# Designing a minibinder against a DUF2441 protein

A surface that sets oily side chains next to charged ones poses a double problem: a binder must cover the first without stranding the second away from water. The DUF2441 domain-containing protein of *Heyndrickxia camelliae* presents such a site, here approached by a helical minibinder of 90 residues. All structures and outcomes below are computed predictions, and none has been measured.

Target: MYKESKAMQYYLVTNDTYNYGTEIPLTNYEQPNFEKDENYHLYLIEMIFEDIRKTHYNECPSRLNALFLINGEENAKNIAYSMDKRYVYEVDMNAEGTSKEFDDHWVELCNKVSYETIKEYAHNYFSGKASDESKFFTLFNGKGIIKESIPFL

Starting binder: MKKIKDMSQEEQLELNEDIYALFMLAKEVALKELGLSEKEFLKNLSTSKGRLAMYNKLYPSMKKIFSGSGKKESFKRAERAYKYMKALNQ

Backbone model:
Amino acid sequence: MYKESKAMQYYLVTNDTYNYGTEIPLTNYEQPNFEKDENYHLYLIEMIFEDIRKTHYNECPSRLNALFLINGEENAKNIAYSMDKRYVYEVDMNAEGTSKEFDDHWVELCNKVSYETIKEYAHNYFSGKASDESKFFTLFNGKGIIKESIPFL
Amino acid sequence: MKKIKDMSQEEQLELNEDIYALFMLAKEVALKELGLSEKEFLKNLSTSKGRLAMYNKLYPSMKKIFSGSGKKESFKRAERAYKYMKALNQ
Repeated sequence: MYKESKAMQYYLVTNDTYNYGTEIPLTNYEQPNFEKDENYHLYLIEMIFEDIRKTHYNECPSRLNALFLINGEENAKNIAYSMDKRYVYEVDMNAEGTSKEFDDHWVELCNKVSYETIKEYAHNYFSGKASDESKFFTLFNGKGIIKESIPFL
Repeated sequence: MKKIKDMSQEEQLELNEDIYALFMLAKEVALKELGLSEKEFLKNLSTSKGRLAMYNKLYPSMKKIFSGSGKKESFKRAERAYKYMKALNQ
């Protein structure tokens, strides 16, 4: 299930500190460190997702070159708590980027599943299907500018 | 009661420090007194209703344990955030 709002407001949830007016750096996925066992399967999952995106959903933003933003202040607070993140920032998005909302729970479900299952979940993800425990992020491949830090209860 | 949107930047920063104190002291009590794992604690806080319920449940223990201890100042911050949260939900 997704929500639509005429007054869309987007948030960054993070442990990093940013000053007002700072441009959010894009995550730059460099070659994975194969010597870190806990990261190897995450790298494989991301590469499979990107392959499915390029092949079947090439209009969607890439997880490897996008900001992960959250639509809605309440959603951002909830996700901050669930992920043990300290800061929620309001973000201004420029008009030139492409944004689309996806359920990150499909990625979370990829732990210790088969290659075929990972591909199925990648299709679910990029087609916009909601899971039973949805955690929606908006992928945005344009510029995001940091605004106020929002106290959250 | 003053709403967050009407607070100065300085007031919002102070509230944020109070909120963090509430989170940290509540986490300590939840893990030690209720036997929750960190994951279970975070899951309880991942909704607005869950946060209210969890903080309501833990507050008496937090007050008992921390108000007269080496963490007294941190408790004063946590108490301000908790009371503010309660007022927002009335």

At the start, the binder's first helix lies against the target's tail, Pro151 to Leu153, and continues past target Arg86 and Asp84. Its second and third helices meet the target helix bearing Glu74, Asn78 and Tyr81. Each variant changes the binder and is compared with the parent, the best design so far.

## The target's tail

Q12V+N44G ranks level with the parent, which is retained. Binder Gln12 rests on target Pro151, while the nonpolar Val12 also meets Ser149 and Ile150. Position 44 has no steady contact either way. Binder Gln9 gains hydrogen bonds to target Ser149 and binder Glu38 leaves the like-charged target Asp84, but binder Leu42 and Ser46 lose their packing. Gains and losses may cancel.

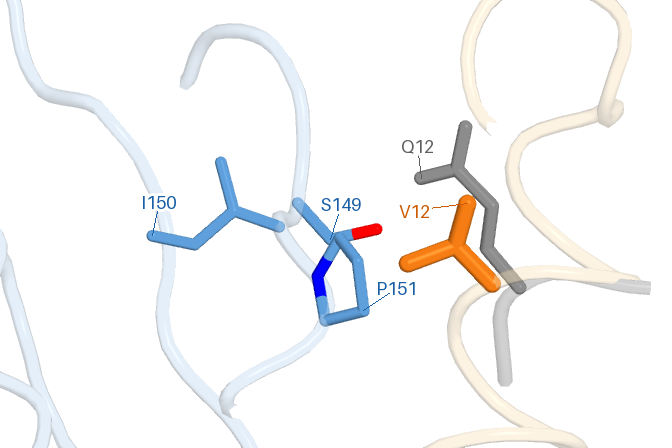
Q12V beside target Ser149, Ile150 and Pro151, with the old binder laid onto the new pose, the old side chain gray, the new one orange and target residues blue. These views use one predicted model apiece and draw its polar contacts as dashes; the text counts only contacts that most of the models share.

Q12V+M85L ranks lower, with no reliable placement of the binder. In the parent, Met85 on the fourth helix lies against target Leu153. Leucine keeps that hydrophobic character, so the contacts do not explain the result.

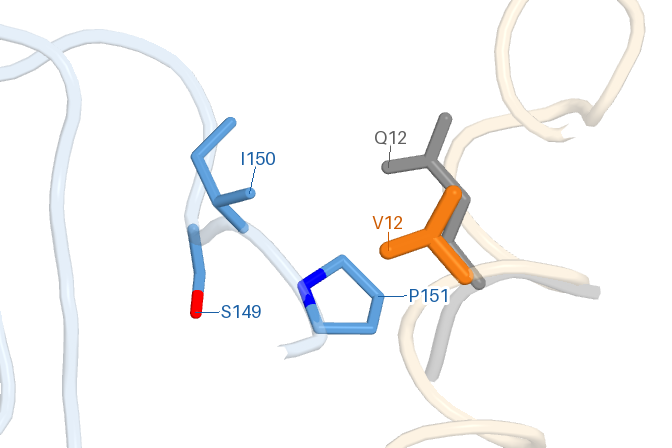
Q12V near target Ser149, Ile150 and Pro151, with the variant laid onto the parent's pose.

## Around target Tyr81 and Asp84

F23N+K27Y+Y84V ranks far lower, and its position on the target is uncertain. The parent's Phe23 lies against target Tyr81 and Asp84, its Lys27 grazes Asp84, and its Tyr84 covers target Leu153. Removing two rings and a positive charge near an acid could disturb several parts of the interface at once.

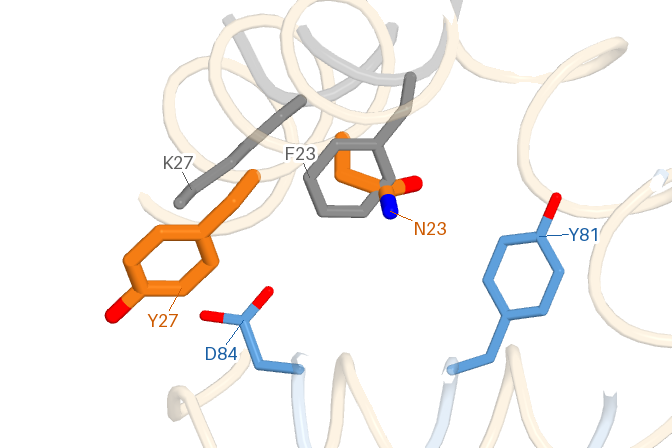
F23N and K27Y with target Tyr81 and Asp84.

L42F+L45R+R51D also ranks far lower, without a dependable pose. The parent's Leu42 and Leu45 touch target Asp84 and Tyr81 respectively. Its Arg51 forms a salt bridge with target Glu74, hydrogen bonds to Asn78 and the Leu153 backbone, and lies along Tyr81 and Leu153. Aspartate has neither the reach nor the charge for this role, a plausible cause among the three changes.

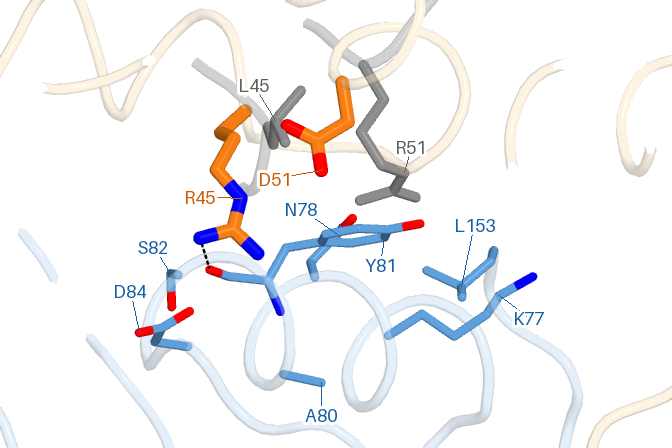
R51D and L45R among target Lys77, Asn78, Tyr81, Asp84 and Leu153.

With Y20F+F23Y+K27L, the design ranks far lower and cannot be placed with confidence. Binder Tyr20, which rests on target Arg86, loses its hydroxyl, while binder Phe23 gains one. Leu27 removes a positive charge near target Asp84, which might matter, though the faint original contact hardly explains so large a fall.

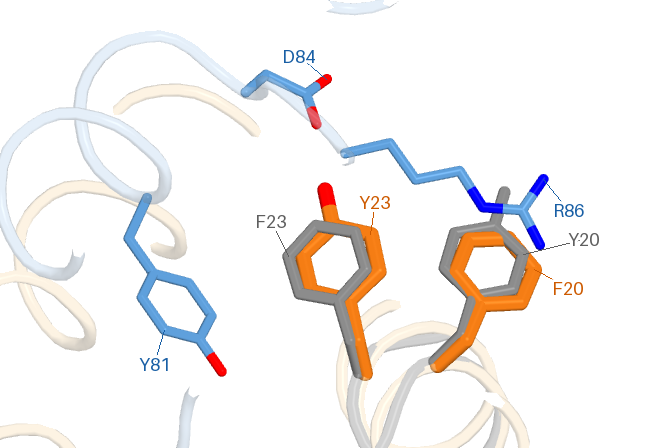
F23Y and Y20F near target Tyr81, Asp84 and Arg86, with the variant laid onto the parent's pose.

F23K+R51E ranks far lower, again with no trustworthy pose. Lysine replaces the binder ring beside target Tyr81, and glutamate puts an acid where binder Arg51 paired with target Glu74. Turning attraction into repulsion is a likely contributor.

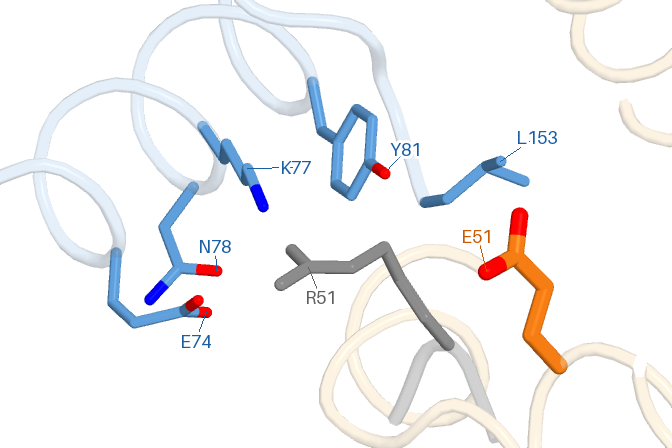
R51E with target Glu74, Lys77, Asn78, Tyr81 and Leu153.

S46T+T47A ranks far lower and leaves the pose unresolved. The parent's Ser46 touches target Ser82, and its Thr47 only brushes target Asn78. These modest contacts explain little, although the changes might disturb the turn between the binder's second and third helices.

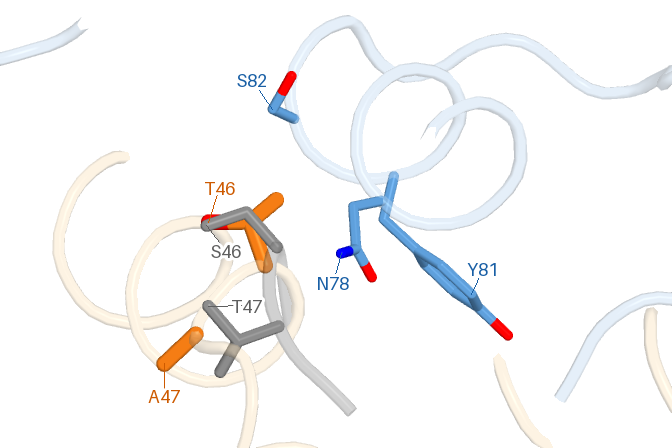
S46T and T47A near target Asn78, Tyr81 and Ser82, with the variant laid onto the parent's pose.

## The two flanks of the site

I4R+L15K+L42Q ranks lower, with no convincing docked arrangement. Binder Ile4 and Leu15 both rest on target Pro151, and binder Leu42 sits against target Asp84. All three become charged or polar, and the proline ring probably offers arginine and lysine little in exchange for lost water.

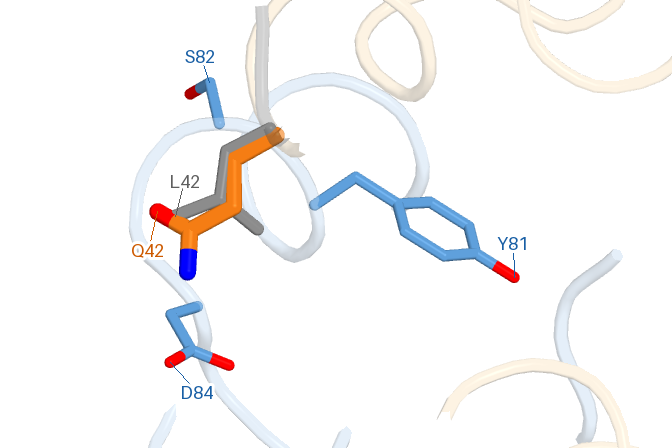
L42Q near target Tyr81, Ser82 and Asp84, with the variant laid onto the parent's pose.

For I4F+S48Y+R51D, the rank is lower and the placement uncertain. Phenylalanine enlarges the binder side chain beside target Pro151. The other changes remove binder Ser48 and Arg51, both polar partners of target Glu74. Once more, an acid at position 51 accompanies a decline, though never as the sole change.

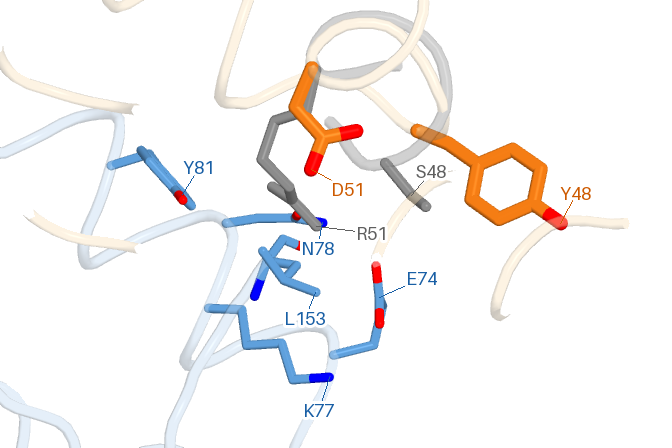
R51D and S48Y near target Glu74, Asn78, Tyr81 and Leu153, with the variant laid onto the parent's pose.

I4M+L42N ranks far lower and yields no reliable complex. Methionine is more flexible than the isoleucine against target Pro151, and asparagine is shorter and more polar than the leucine against target Asp84. Either could weaken the predicted packing.

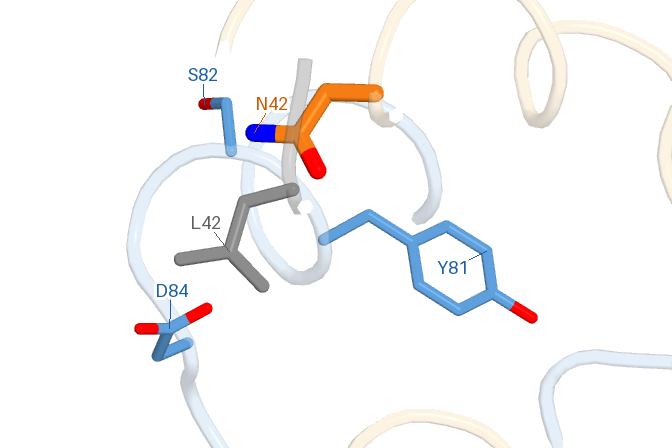
L42N with target Tyr81, Ser82 and Asp84.

## The face of the binder's first helix

Q12V+Y20F+F23Y ranks higher and becomes the parent. The pose shifts, and Val12 again spans target Ser149 to Pro151. Phe20 extends the old contact with target Arg86 to Asp84 and Lys85, while the new Tyr23 hydroxyl bonds to target Asp84 and the Tyr81 backbone. Binder Gln9 bonds to target Ser149 and binder Leu13 reaches target Tyr87, although binder Leu42 and Ser46 lose their packing and Arg51 releases target Asn78.

The same aromatic changes ranked far lower alongside K27L. The contrast could reflect keeping Lys27, adding Val12, or both.

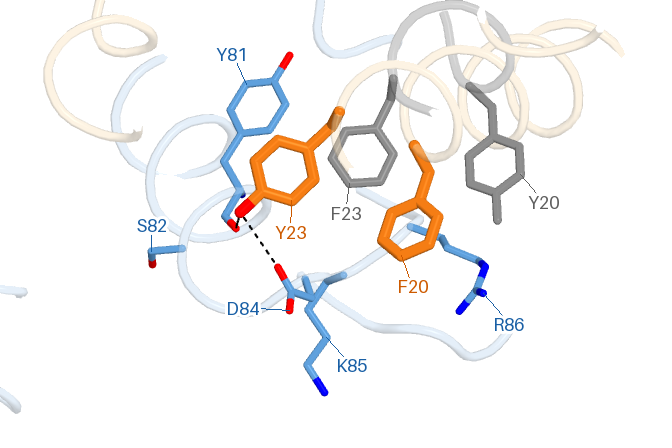
F23Y and Y20F with target Tyr81, Asp84, Lys85 and Arg86.

I19T+E38K ranks far higher, and both changes are carried forward. The smaller Thr19 keeps isoleucine's contacts with target Phe152 and Leu153, and binder Asn16 settles against target Pro151. On the second helix, Glu38 stood near the like-charged target Asp84, whereas Lys38 hydrogen bonds to the backbone of target Ser82. Relief of repulsion and a better fit at position 19 are both plausible, and the variant does not separate them.

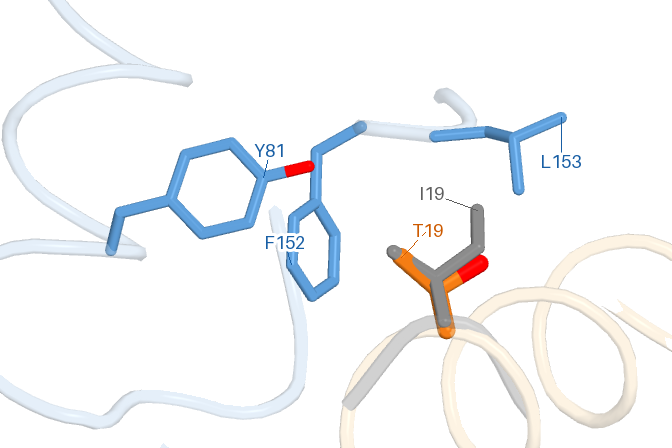
I19T with target Tyr81, Phe152 and Leu153.

L13M+T19L+L45V ranks far lower. Met13 keeps leucine's contacts with target Tyr87 and Tyr89 and adds Thr17, while Leu19 still meets target Phe152 and Leu153. The shorter Val45, however, scarcely reaches target Tyr81. Despite new contacts elsewhere, binder Asn16, Glu17 and Tyr23 lose interactions with target Pro151, Tyr87 and Asp84 respectively. Extra bulk at 19 may unseat the helix, and reduced cover of Tyr81 may add to the cost.

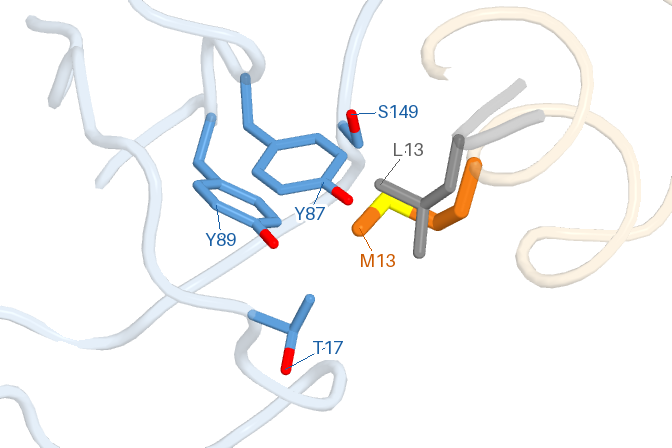
L13M with target Thr17, Tyr87, Tyr89 and Ser149.

## Around target Leu153 and the neighboring strand

Y55F+M85L+L88A ranks higher and replaces the parent. Binder position 55 loses a hydroxyl but still only grazes target Tyr81. Leu85 keeps methionine's contact with target Leu153, and Ala88 gives up a marginal one. Binder Thr19 now also meets target Tyr81. Such small differences suggest a subtle repacking but do not clearly explain the gain. M85L earlier appeared in a lower-ranking variant, so its effect may depend on its companions.

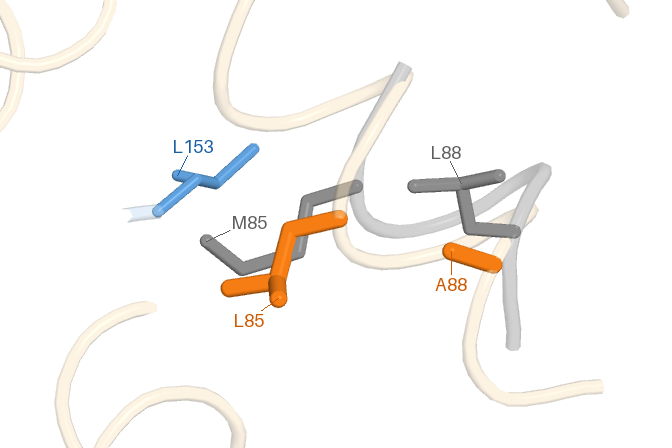
M85L and L88A beside target Leu153.

L15Y+E17F ranks far lower. Tyr15 improves on leucine's glancing contacts, resting on target Pro151 and bonding to the Leu153 backbone. Phe17, however, merely lies against target Arg86, whereas Glu17 formed a salt bridge with it and a hydrogen bond to Tyr87. Binder Thr19 also leaves target Tyr81, and binder Tyr84 leaves target Leu153. The lost polar interactions, or crowding by the new rings, may outweigh the gains.

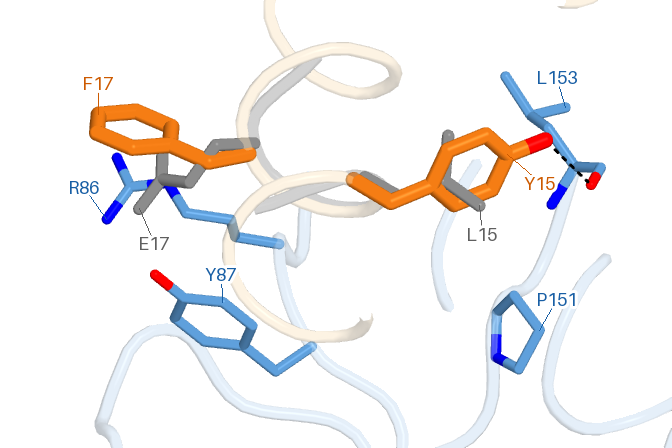
E17F and L15Y with target Arg86, Tyr87, Pro151 and Leu153.

T19I+L34F+L85M ranks lower. Ile19 retains target Phe152 and Leu153 but lacks threonine's contact with Tyr81. Met85 touches target Leu153 as leucine did, and position 34 stays off the interface. Binder Leu15 and Arg51 gain contacts with the target's tail, evidently too little to compensate. Both variants that enlarge Thr19 rank lower, suggesting a preference for threonine, although neither isolates it.

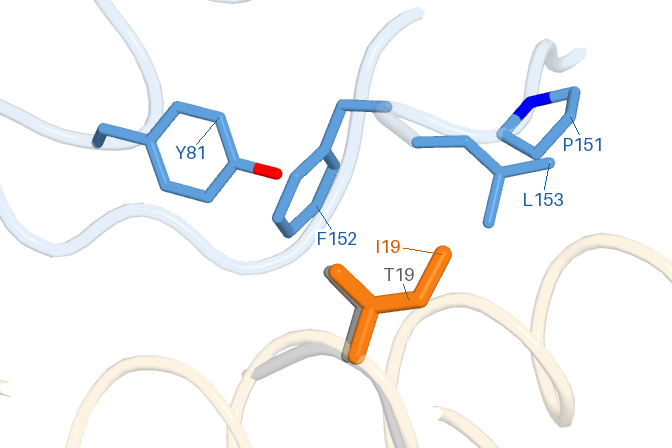
T19I with target Tyr81, Pro151, Phe152 and Leu153.

L13D+Y23G ranks higher and is adopted. Asp13 preserves leucine's packing against target Tyr87 and Tyr89 and adds hydrogen bonds to Tyr89 and Ser149, whose hydroxyls suit a carboxylate. Gly23 gives up tyrosine's hydrogen bonds and barely reaches target Tyr81, so a ring is dispensable there in this setting. Binder Gln9 moves its hydrogen bonding to the backbone of target Tyr18 and Tyr20, binder Leu15 meets target Leu153, and binder Glu17 loses its salt bridge to target Arg86. The new polar network may account for the gain, perhaps helped by the room glycine leaves.

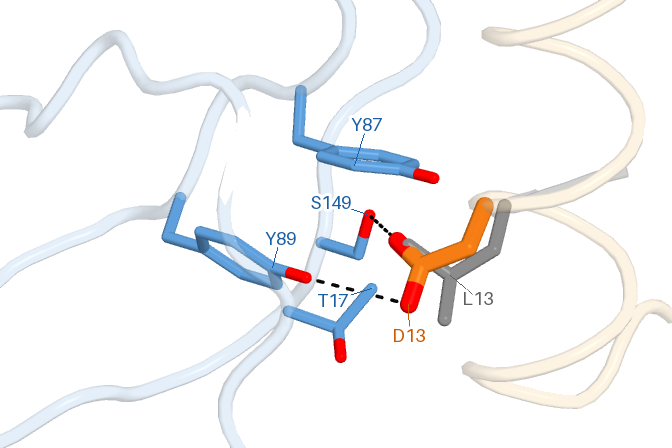
L13D with target Thr17, Tyr87, Tyr89 and Ser149.

## The whole interface

This last variant is the best overall. It ranks far higher than the starting design, has a confidently predicted interface, and carries Q12V+L13D+I19T+Y20F+F23G+E38K+Y55F+M85L+L88A.

Final binder: MKKIKDMSQEEVDELNEDTFALGMLAKEVALKELGLSKKEFLKNLSTSKGRLAMFNKLYPSMKKIFSGSGKKESFKRAERAYKYLKAANQ

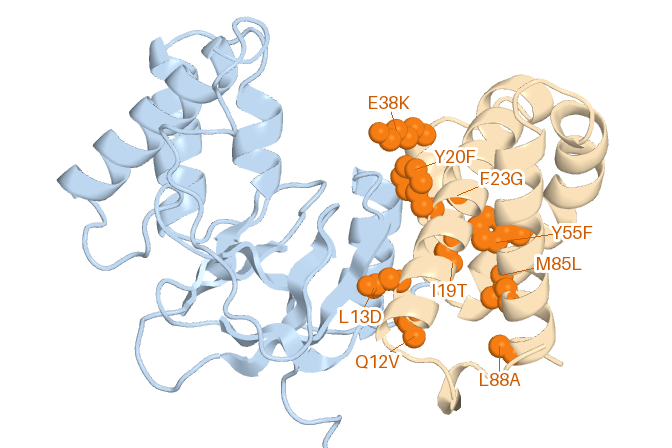
The final complex, with the target pale blue, the binder pale orange and side chains that differ from the start shown as orange spheres.

The predictions favor close, largely nonpolar cover of the target's tail, supplied by binder Ile4, Val12, Leu15, Tyr84 and Leu85, with Asn16 bonding to the tail's backbone. A compact threonine at binder position 19 fits among target Tyr81, Phe152 and Leu153. Binder Leu42, Leu45 and Phe55 complete the cover of Tyr81, while Phe20 lies against target Asp84 and Arg86.

Around this packing, they favor complementary polar groups. Binder Asp13 and Glu17 accept hydrogen bonds from the target's strand tyrosines, and binder Gln9 bonds to loop backbone. Binder Arg51, Lys27 and Lys39 pair with target Glu74, Asp84 and Glu133 respectively.

The predictions disfavor acids at binder positions 38 and 51, larger residues at 19, a ring in place of Glu17, and shorter or polar replacements for Leu42 and Leu45. Because every variant combines changes, these remain inferred preferences for individual positions.